# A nanobody against a DUF1349 protein, mutation by mutation

The target was a DUF1349 domain-containing protein from Holdemania.

Target sequence: MKKRLDTSLLVWMNRPSLWTIGRSRILFSTEPATDFWINQARQLNKFNGHALLLPIRQDFTLTVTIRAQLHEVYDQLGIFVMSDPSCWCKAGIEYRDEQASSVCSTVTYGGFSDWAGMPISSGIHTLTLRLHRWQNEFRVEFSFNGQKFKWLREFALPFTEGVAQVGFYACSPKNSTFDAEFFDMMIESLQWEEKRNKL

Starting nanobody, numbered sequentially along the chain: QVQLVESGGGLVQAGGSLRLSCAASGFTFSRHPMWWYRQAPGKEREWVAAISPSALLIWYADSVKGRFTISRDNAKNTVYLQMNSLKPEDTAVYYCNVKAINDGGDVVNYWGQGTQVTVSA

Folding the sequences together gives this model.
């Protein structure tokens, strides 16, 4: 059964100074010099990005619409799923320049972050994201209109005790901030067709 | 370099109004939230109001809610504090503030010189 995500269950990770959490809308301003990225070969471990997360043990499909005016390289927002600070995925929109942004994802495991994405117009300020979880496997999809979804990323990560911390994130790696908005937050039983047949 | 210059303070009778301005330069104003603080003699600096880059988030200290209004004009690189129904306890030096990255890569707070507001009984 599809239902509105209960935003009262979300817990801050790296809480920003300016925020509001309503029943149907989350809004916060990022802080400068914030990111999620690991490259242990260069002794780089950034984990000060902002996230609102809740623990979920069950399989699920989460849907959210994100909105922001992005204006500095690497400004980004989207969905976040984590076992621990060394095992996670972020996915959403990341700004490049005045002509292009990316719909992208980063999967982090084993001390390394792995980025993949595709270009979109930087004039696109709104995107609907959908995250499916089946056991330790995940699929991220996106939609420009909230109805037709395109495949973005599939991945598996080892999750301790089967609990996923899942929710929403934003960060500004450079000397910038922006207002990140999350709305139409819905959660339901798993809608990943290939995996539903195995249940 | 980051500079913040407050203006608009003065002497006013209780119940009166003042409008403070803070002109900003040396950073991309529209990409940063702005804060107002105040400091009364012998007291610690206290937060008054905040406004996000796009003005979608606005917060006030309880002591000023309903009386003060923060706003910004990103085209003019200026943040404002409209202060109505002023009370003697609003007497303070008022500062604007921004948090940004300096040339060394550190996140630091920048402050203006402040503007004095004095509210007589």
């Amino acid at each position: 059964m599809k239902k509105r995500l209960d935003t009262s269950l979300l817990v801050w990770m790296n809480r920003p100074s300016l925020w509001t959490i309503g029943r149907s809308r989350i809004l916060f301003s990022t802080e400068p010099a914030t990111d999620f990225w690991i490259n242990q070969a260069r002794q780089l471990n950034k984990f000060n990005g902002h996230a609102l997360l809740l623990p979920i043990r069950q399989d699920f499909t989460l849907t959210v619409t994100i909105r922001a005016q992005l204006h500095e390289v690497y400004d980004q927002l989207g969905i976040f799923v984590m076992s621990d600070p060394s095992c996670w995925c972020k996915a959403g929109i990341e700004y490049r320049d005045e002509q292009a942004s990316s719909v992208c994802s980063t999967v982090t495991y084993g001390g390394f972050s792995d980025w993949a994405g595709m270009p979109i117009s930087s004039g696109i300020h709104t995107l609907t994201l959908r995250l499916h979880r089946w056991q330790n496997e995940f699929r991220v999809e996106f939609s420009f209109n909230g109805q037709k979804f395109k495949w973005l990323r599939e991945f598996a990560l080892p999750f301790t005790e089967g609990v996923a911390q899942v929710g929403f994130y934003a960060c500004s790696p450079k000397n910038s901030t922006f207002d990140a908005e999350f709305f139409d937050m819905m959660i339901e039983s798993l809608q990943w067709e290939e995996k539903r047949n195995k249940l | 370099q980051v500079q913040l210059v407050e203006s608009g303070g003065g002497l006013v009778q209780a119940g009166g109004s003042l409008r403070l301005s803070c002109a900003a330069s040396g950073f991309t104003f529209s990409r940063h939230p702005m804060w107002w603080y105040r400091q009364a003699p012998g007291k610690e600096r206290e937060w008054v109001a905040a406004i996000s880059p796009s003005a979608l988030l606005i917060w006030y200290a309880d002591s000023v809610k309903g009386r003060f209004t923060i706003s910004r004009d990103n085209a003019k690189n200026t943040v404002y504090l409209q202060m109505n129904s002023l009370k003697p306890e609003d007497t303070a030096v008022y500062y604007c503030n921004v948090k940004a990255i300096n040339d060394g890569g550190d996140v630091v707070n920048y402050w203006g010189q402040g503007t004095q507001v004095t509210v007589s009984a």

All structures and effects on binding described here were computed, and none was measured.

## CDR2 and the target strands around Asp179

The first variant put S54F into CDR2 of the starting design, the initial reference, and was predicted to impair binding severely. The binder's Ser54 had hydrogen-bonded to target Asp179 through both its backbone and its hydroxyl. Phenylalanine has no side-chain donor to offer a carboxylate, which may have been part of the trouble, but the complex could not be modelled reliably enough to read new contacts.

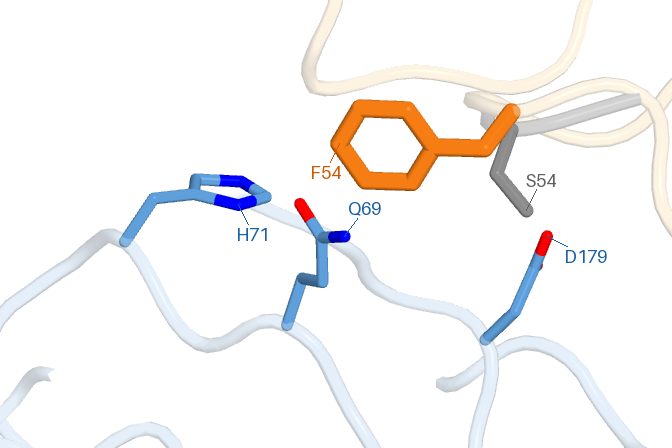
S54F is shown with target Gln69, His71 and Asp179, with the old side chain in gray, the new one in orange and target residues in blue. The close-ups each come from a single predicted structure, whose polar contacts are dashed; some don't hold up in repeat predictions, and the text doesn't count them.

Pairing R31N in CDR1 with L57M in CDR2 gave a variant far inferior by the score. The binder's Asn31 kept the backbone hydrogen bonds to target Thr177 but lost arginine's salt bridge to Glu72 and its hydrogen bond to the His71 backbone. Met57 traded leucine's contacts with target Leu18 and Thr20 for Ser29 and Asp179. Nearby, binder Ala50 and Leu56 came away from target Leu18 and Leu27, and binder Trp59 lost its hydrogen bond to the backbone of target Trp19. With both loops disturbed, neither mutation could be blamed alone.

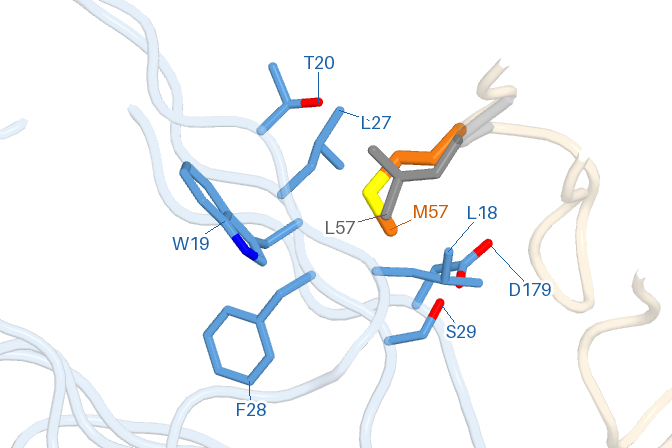
L57M is shown among target Leu18, Trp19, Thr20, Leu27, Phe28, Ser29 and Asp179.

With S52D and A55G together in CDR2, the nanobody was expected to be a much weaker binder. Its Ser52 had hydrogen-bonded to target Asp179, which its Ala55 only grazed. No trustworthy binding arrangement emerged for the variant. Repulsion between two carboxylates was a plausible cause, although the glycine could also have loosened the loop.

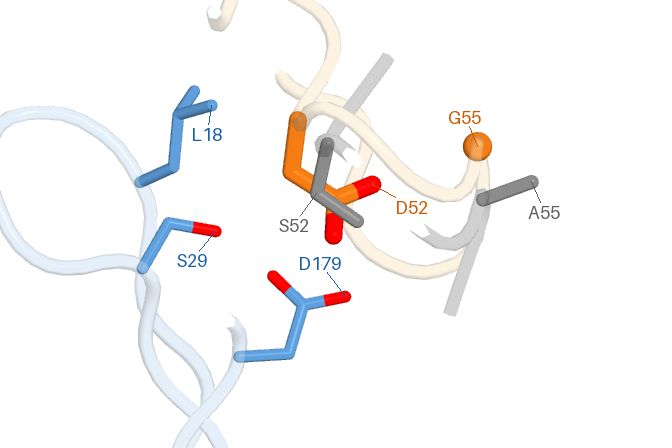
S52D and A55G are shown with target Leu18, Ser29 and Asp179.

L57I, on its own, was predicted to improve binding. The binder's Ile57 still lay against target Leu18, Trp19, Leu27 and Phe28, giving up only Thr20, while binder Trp35 picked up a contact with target Ser17. Moving the side-chain branch closer to the backbone perhaps let the nanobody sit better on this largely hydrophobic stretch of strand. This variant became the reference.

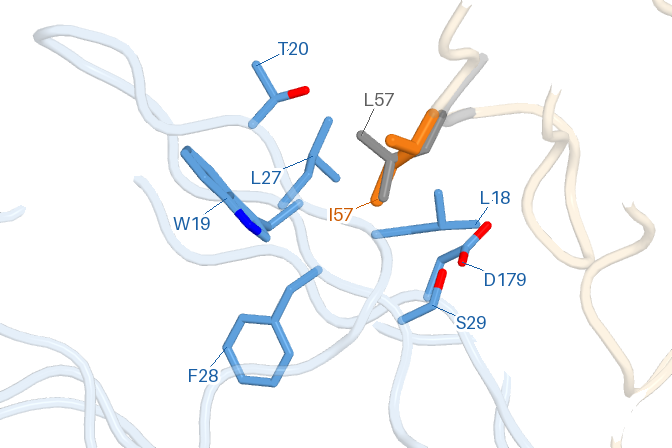
L57I is shown against the target strands bearing Leu18, Trp19, Thr20, Leu27 and Phe28.

On that background, S54I made the modelled interface deteriorate. The binder's Ile54 preserved the backbone hydrogen bond to target Asp179, but its side chain merely rested against the aspartate. Putting hydrocarbon where a hydroxyl had been probably left the charge less well satisfied.

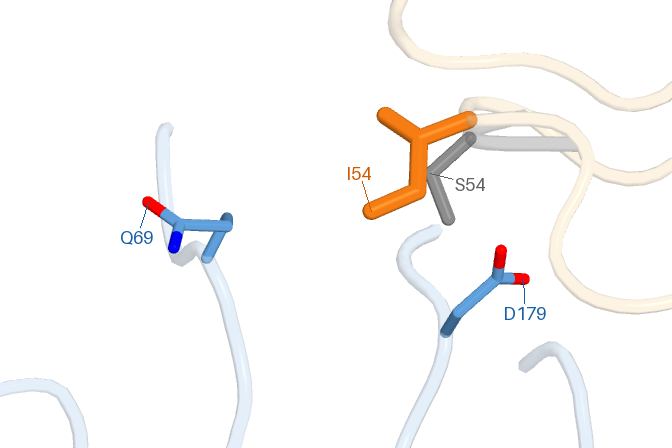
S54I is shown beside target Gln69 and Asp179.

## CDR1 beside target His71 and Glu72

R31L was predicted to be neutral, and the reference kept its arginine. The binder's Leu31 could form neither the salt bridge to target Glu72 nor the hydrogen bond to the His71 backbone. It did retain the packing against target His71 and Ser176 and the backbone hydrogen bonds to Thr177. The charge therefore seemed dispensable, as is common for surface salt bridges, which compete with water.

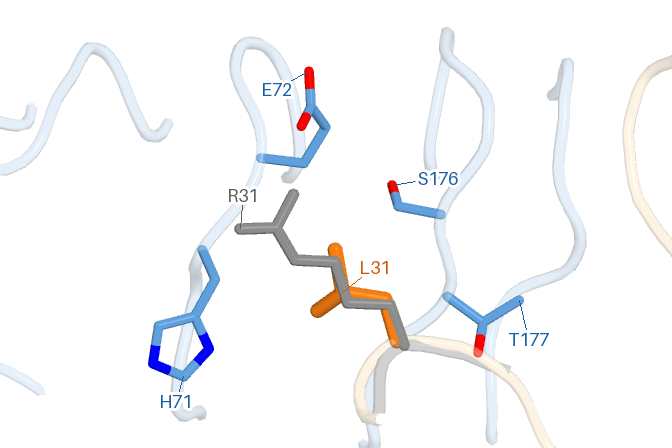
R31L is shown with target His71, Glu72, Ser176 and Thr177.

## The base of CDR2 near target Leu18

The I51N variant was about level with the reference by the score and was not retained. Isoleucine and asparagine alike only brushed target Leu18, so a considerable change in polarity had little to act on at the interface. Binder Leu56 lost a contact it had been making with target Asp179, at no evident cost.

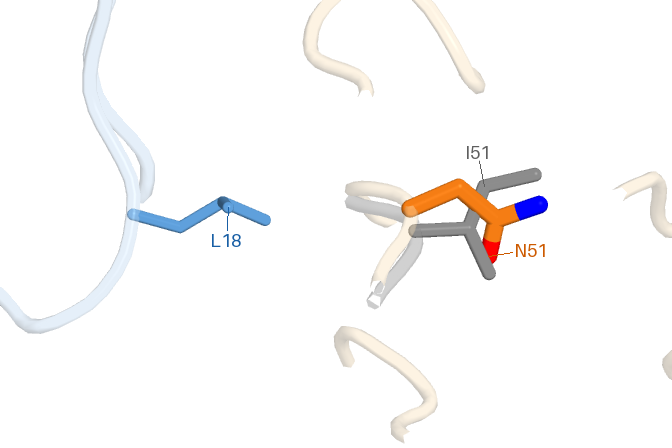
I51N is shown near target Leu18.

One residue earlier, A50Q was predicted to be strongly deleterious. Glutamine still touched target Leu18, as alanine had, but contacts gave way elsewhere. Binder Trp35 left target Ser17, and binder Arg31 lost its packing against Ser176 and a backbone hydrogen bond to Thr177. Losses so far from the mutation suggested that the longer side chain had no room over Leu18 and nudged the whole nanobody out of position.

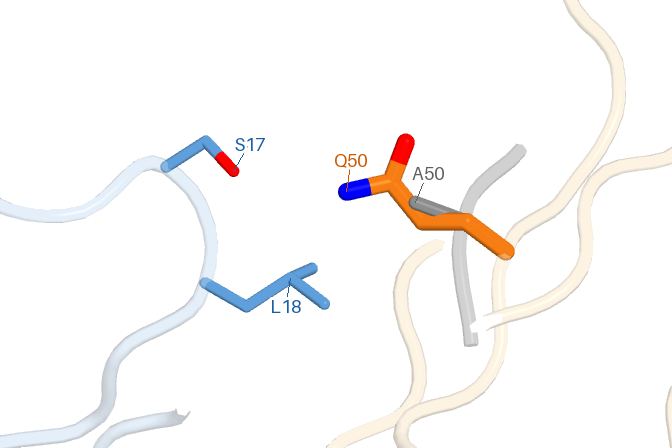
A50Q is shown with target Ser17 and Leu18.

S52R was expected to make a far weaker binder. Arginine might look like a natural partner for target Asp179, yet replacing the serine that hydrogen-bonded to it left the nanobody without a credible docked position. The acidic substitution here had also fared badly, albeit in a double mutant, so the site seemed to call for a small hydrogen-bond donor more than for any charge.

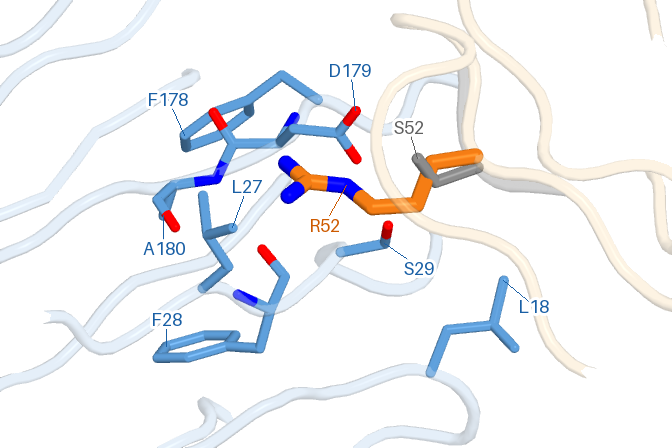
The S52R variant is laid onto the reference pose, with target residues including Leu18, Leu27, Ser29 and Asp179.

## The target's Asn175 loop and neighbouring strands

In CDR3, A100P left the modelled interface about as good as before and was not carried forward. Both alanine and proline made only glancing contact with target Asn175. The hydrogen bond from binder His32 to Asn175 disappeared, which suggested that it contributed little.

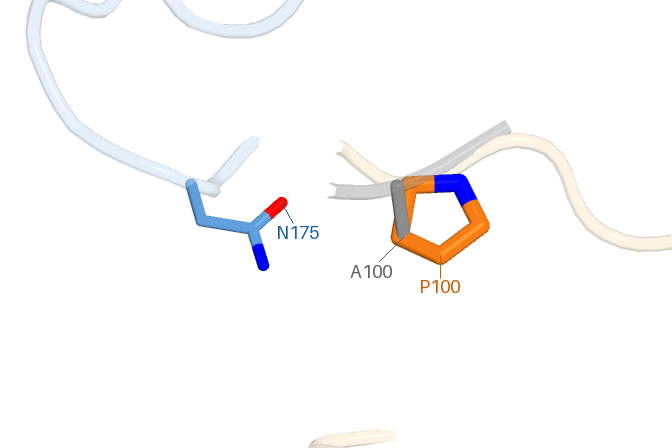
A100P is shown next to target Asn175.

The combination of R31T and L56T was predicted to impair binding greatly. The binder's Thr31 held on to target His71 and the backbone bonds with Thr177, but lost the Ser176 contact and arginine's polar interactions. Thr56 hydrogen-bonded to target Asp179, whereas leucine had packed against both Asp179 and Leu27. Since Arg31 had already proved replaceable, uncovering the hydrophobic Leu27 was a reasonable suspect, though neither threonine was tested alone.

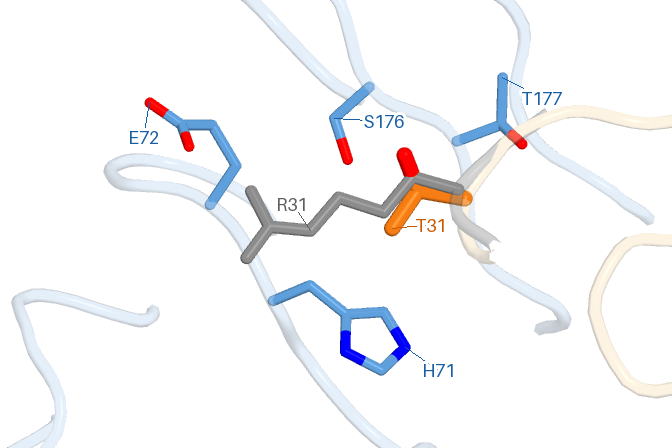
R31T is shown with target His71, Glu72, Ser176 and Thr177.

H32T in CDR1 and W59L in CDR2 were together predicted to be neutral, so the reference stood. The binder's Thr32 lost histidine's hydrogen bond and packing with target Asn175. Leu59 scarcely reached the target, where tryptophan had covered Ser17, Leu18 and Trp19 and hydrogen-bonded to the Trp19 backbone. Binder Arg31 also lost its polar links to target His71 and Glu72 and its contact with Ser176. The contacts did not explain why so much could go at so little cost.

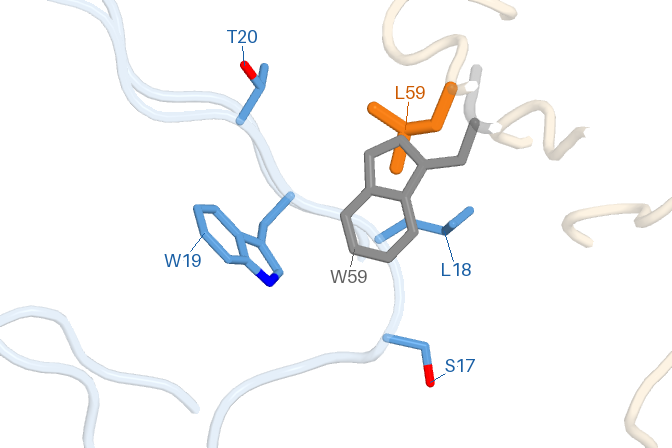
W59L is shown over target Ser17, Leu18, Trp19 and Thr20.

A variant carrying R31H in CDR1 and I101V in CDR3 was superior by the score and became the reference. The binder's His31 lay against target His71 and Ser176 and kept the backbone bonds to Thr177, without arginine's salt bridge or side-chain hydrogen bond. Val101 lost isoleucine's contact with target Ala33 but retained the packing against Pro32 and Asn175 and the backbone hydrogen bond to Asn175. No new contact accounted for the gain, which could not be assigned to either mutation.

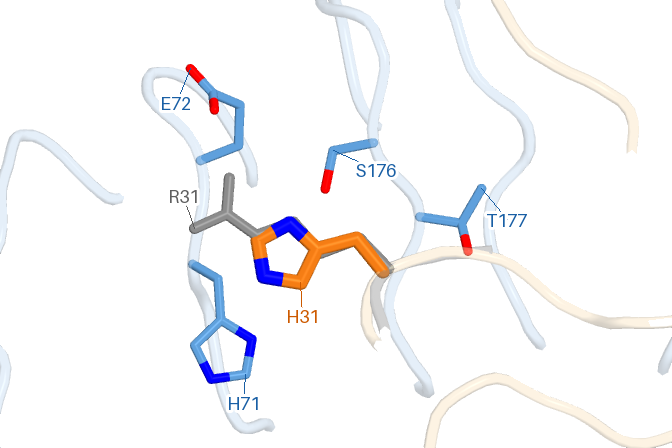
R31H is shown with target His71, Glu72, Ser176 and Thr177.

Adding P33A in CDR1 was predicted to be beneficial, and it too was carried forward. The binder's Pro33 had rested on target Leu18 and Thr177, which alanine hardly reached. In CDR3, however, binder Lys99 gained a salt bridge to target Glu31 and a contact with Pro32. Removing the rigid ring may have let the loops settle differently, exchanging local packing for better engagement of CDR3.

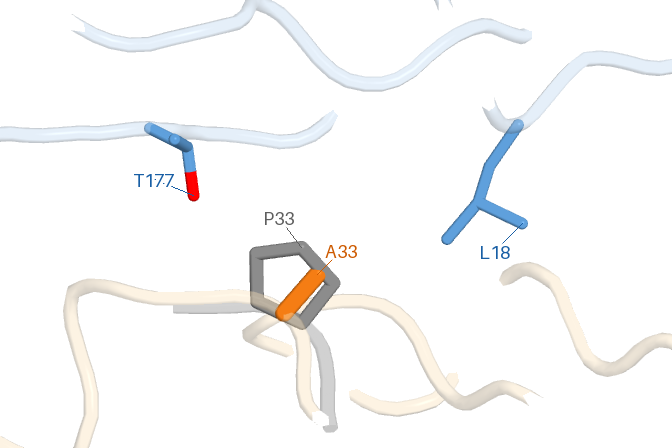
P33A is shown with target Leu18 and Thr177.

## The CDR2 tip at target Asp179 and Leu27

When A33G and S54D were introduced into this new reference, the modelled interface deteriorated sharply. The binder's Asp54 kept the backbone hydrogen bond to target Asp179, but replaced the hydroxyl's bond with a close approach of like charges. Gly33 lost alanine's faint contact with target Leu18. Binder Trp59 and Lys99 came away from target Ser17 and Pro32, respectively, while binder Val101 made firmer contact with Pro32. Charge repulsion was the likeliest explanation, though extra flexibility from the glycine could have contributed.

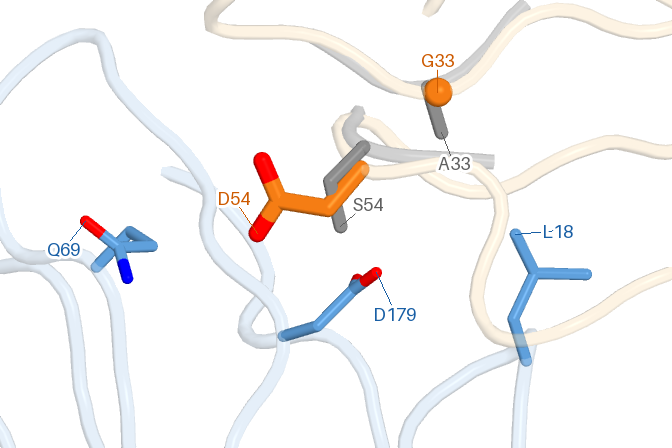
S54D and A33G are shown with target Leu18, Gln69 and Asp179.

L56I was predicted to leave binding essentially unchanged and was not kept. Like leucine, the binder's Ile56 packed against target Leu27 and Asp179, and the only loss was the contact of binder Trp59 with target Ser17. Either branched hydrophobic residue apparently served here, in contrast to the preference seen at position 57.

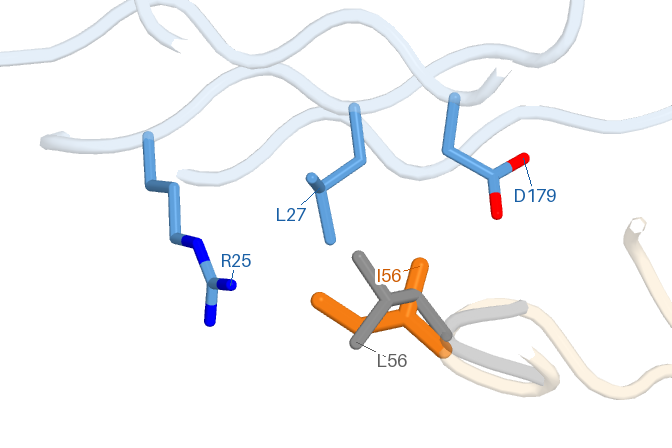
L56I is shown with target Arg25, Leu27 and Asp179.

S54F, now made in the current reference, was inferior by the score. This time the complex could be interpreted: the binder's Phe54 lay against target Gln69 and His71, and neither its backbone nor its side chain bonded to Asp179. Binder His32 also lost its hydrogen bond to target Asn175. The new packing apparently did not repay the loss of serine's polar contacts.

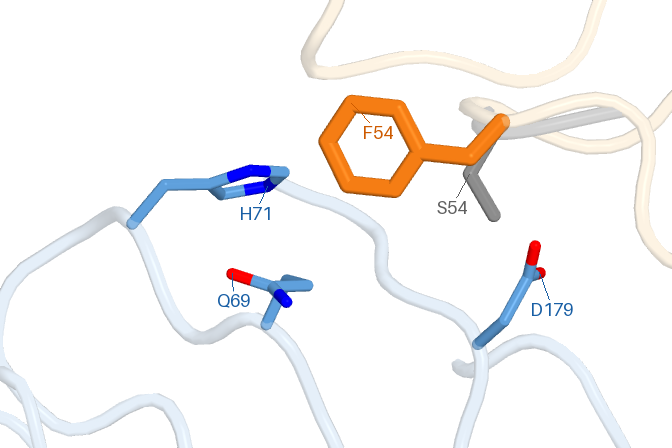
S54F is shown with target Gln69, His71 and Asp179.

## What the target asks of a binder

The best design overall carried R31H, P33A, L57I and I101V. Its interface was modelled with confidence, and it was expected to be a much stronger binder than the starting nanobody.

Final sequence: QVQLVESGGGLVQAGGSLRLSCAASGFTFSHHAMWWYRQAPGKEREWVAAISPSALIIWYADSVKGRFTISRDNAKNTVYLQMNSLKPEDTAVYYCNVKAVNDGGDVVNYWGQGTQVTVSA

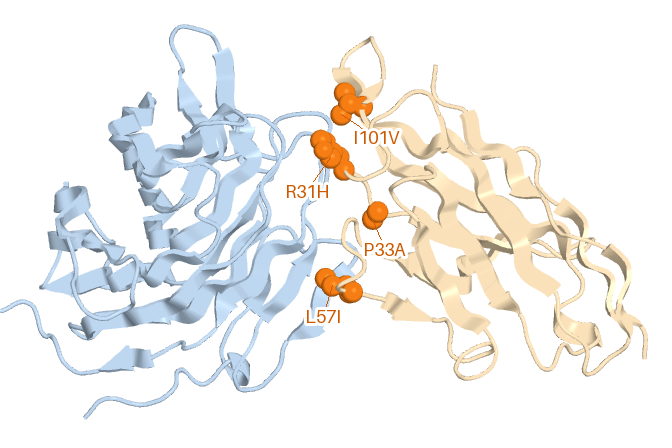
The whole final complex is shown with the target in pale blue, the binder in pale orange and the side chains that differ from the start as orange spheres.

Above all, the predictions favored small, neutral hydrogen-bond donors facing target Asp179, supplied by binder Ser52 and Ser54. Every variant with a charged or bulky hydrophobic residue at either position fared worse. Over target Leu18, Trp19, Leu27 and Phe28, they favored closely fitted hydrophobic side chains: a small alanine at binder position 50, leucine or isoleucine at 56, and isoleucine at 57. Glutamine at 50 was strongly disfavored, as were the double mutants containing Thr56 or Met57.

Along the target's loops, the favored design used backbone hydrogen bonds from binder position 31 to Thr177 and from 101 to Asn175, with histidine and valine the best pair tried. Alanine was preferred to proline at binder position 33, and came with a salt bridge from binder Lys99 to target Glu31. The salt bridge to target Glu72 appeared optional, and binder positions 32, 51, 59 and 100 tolerated the substitutions tried.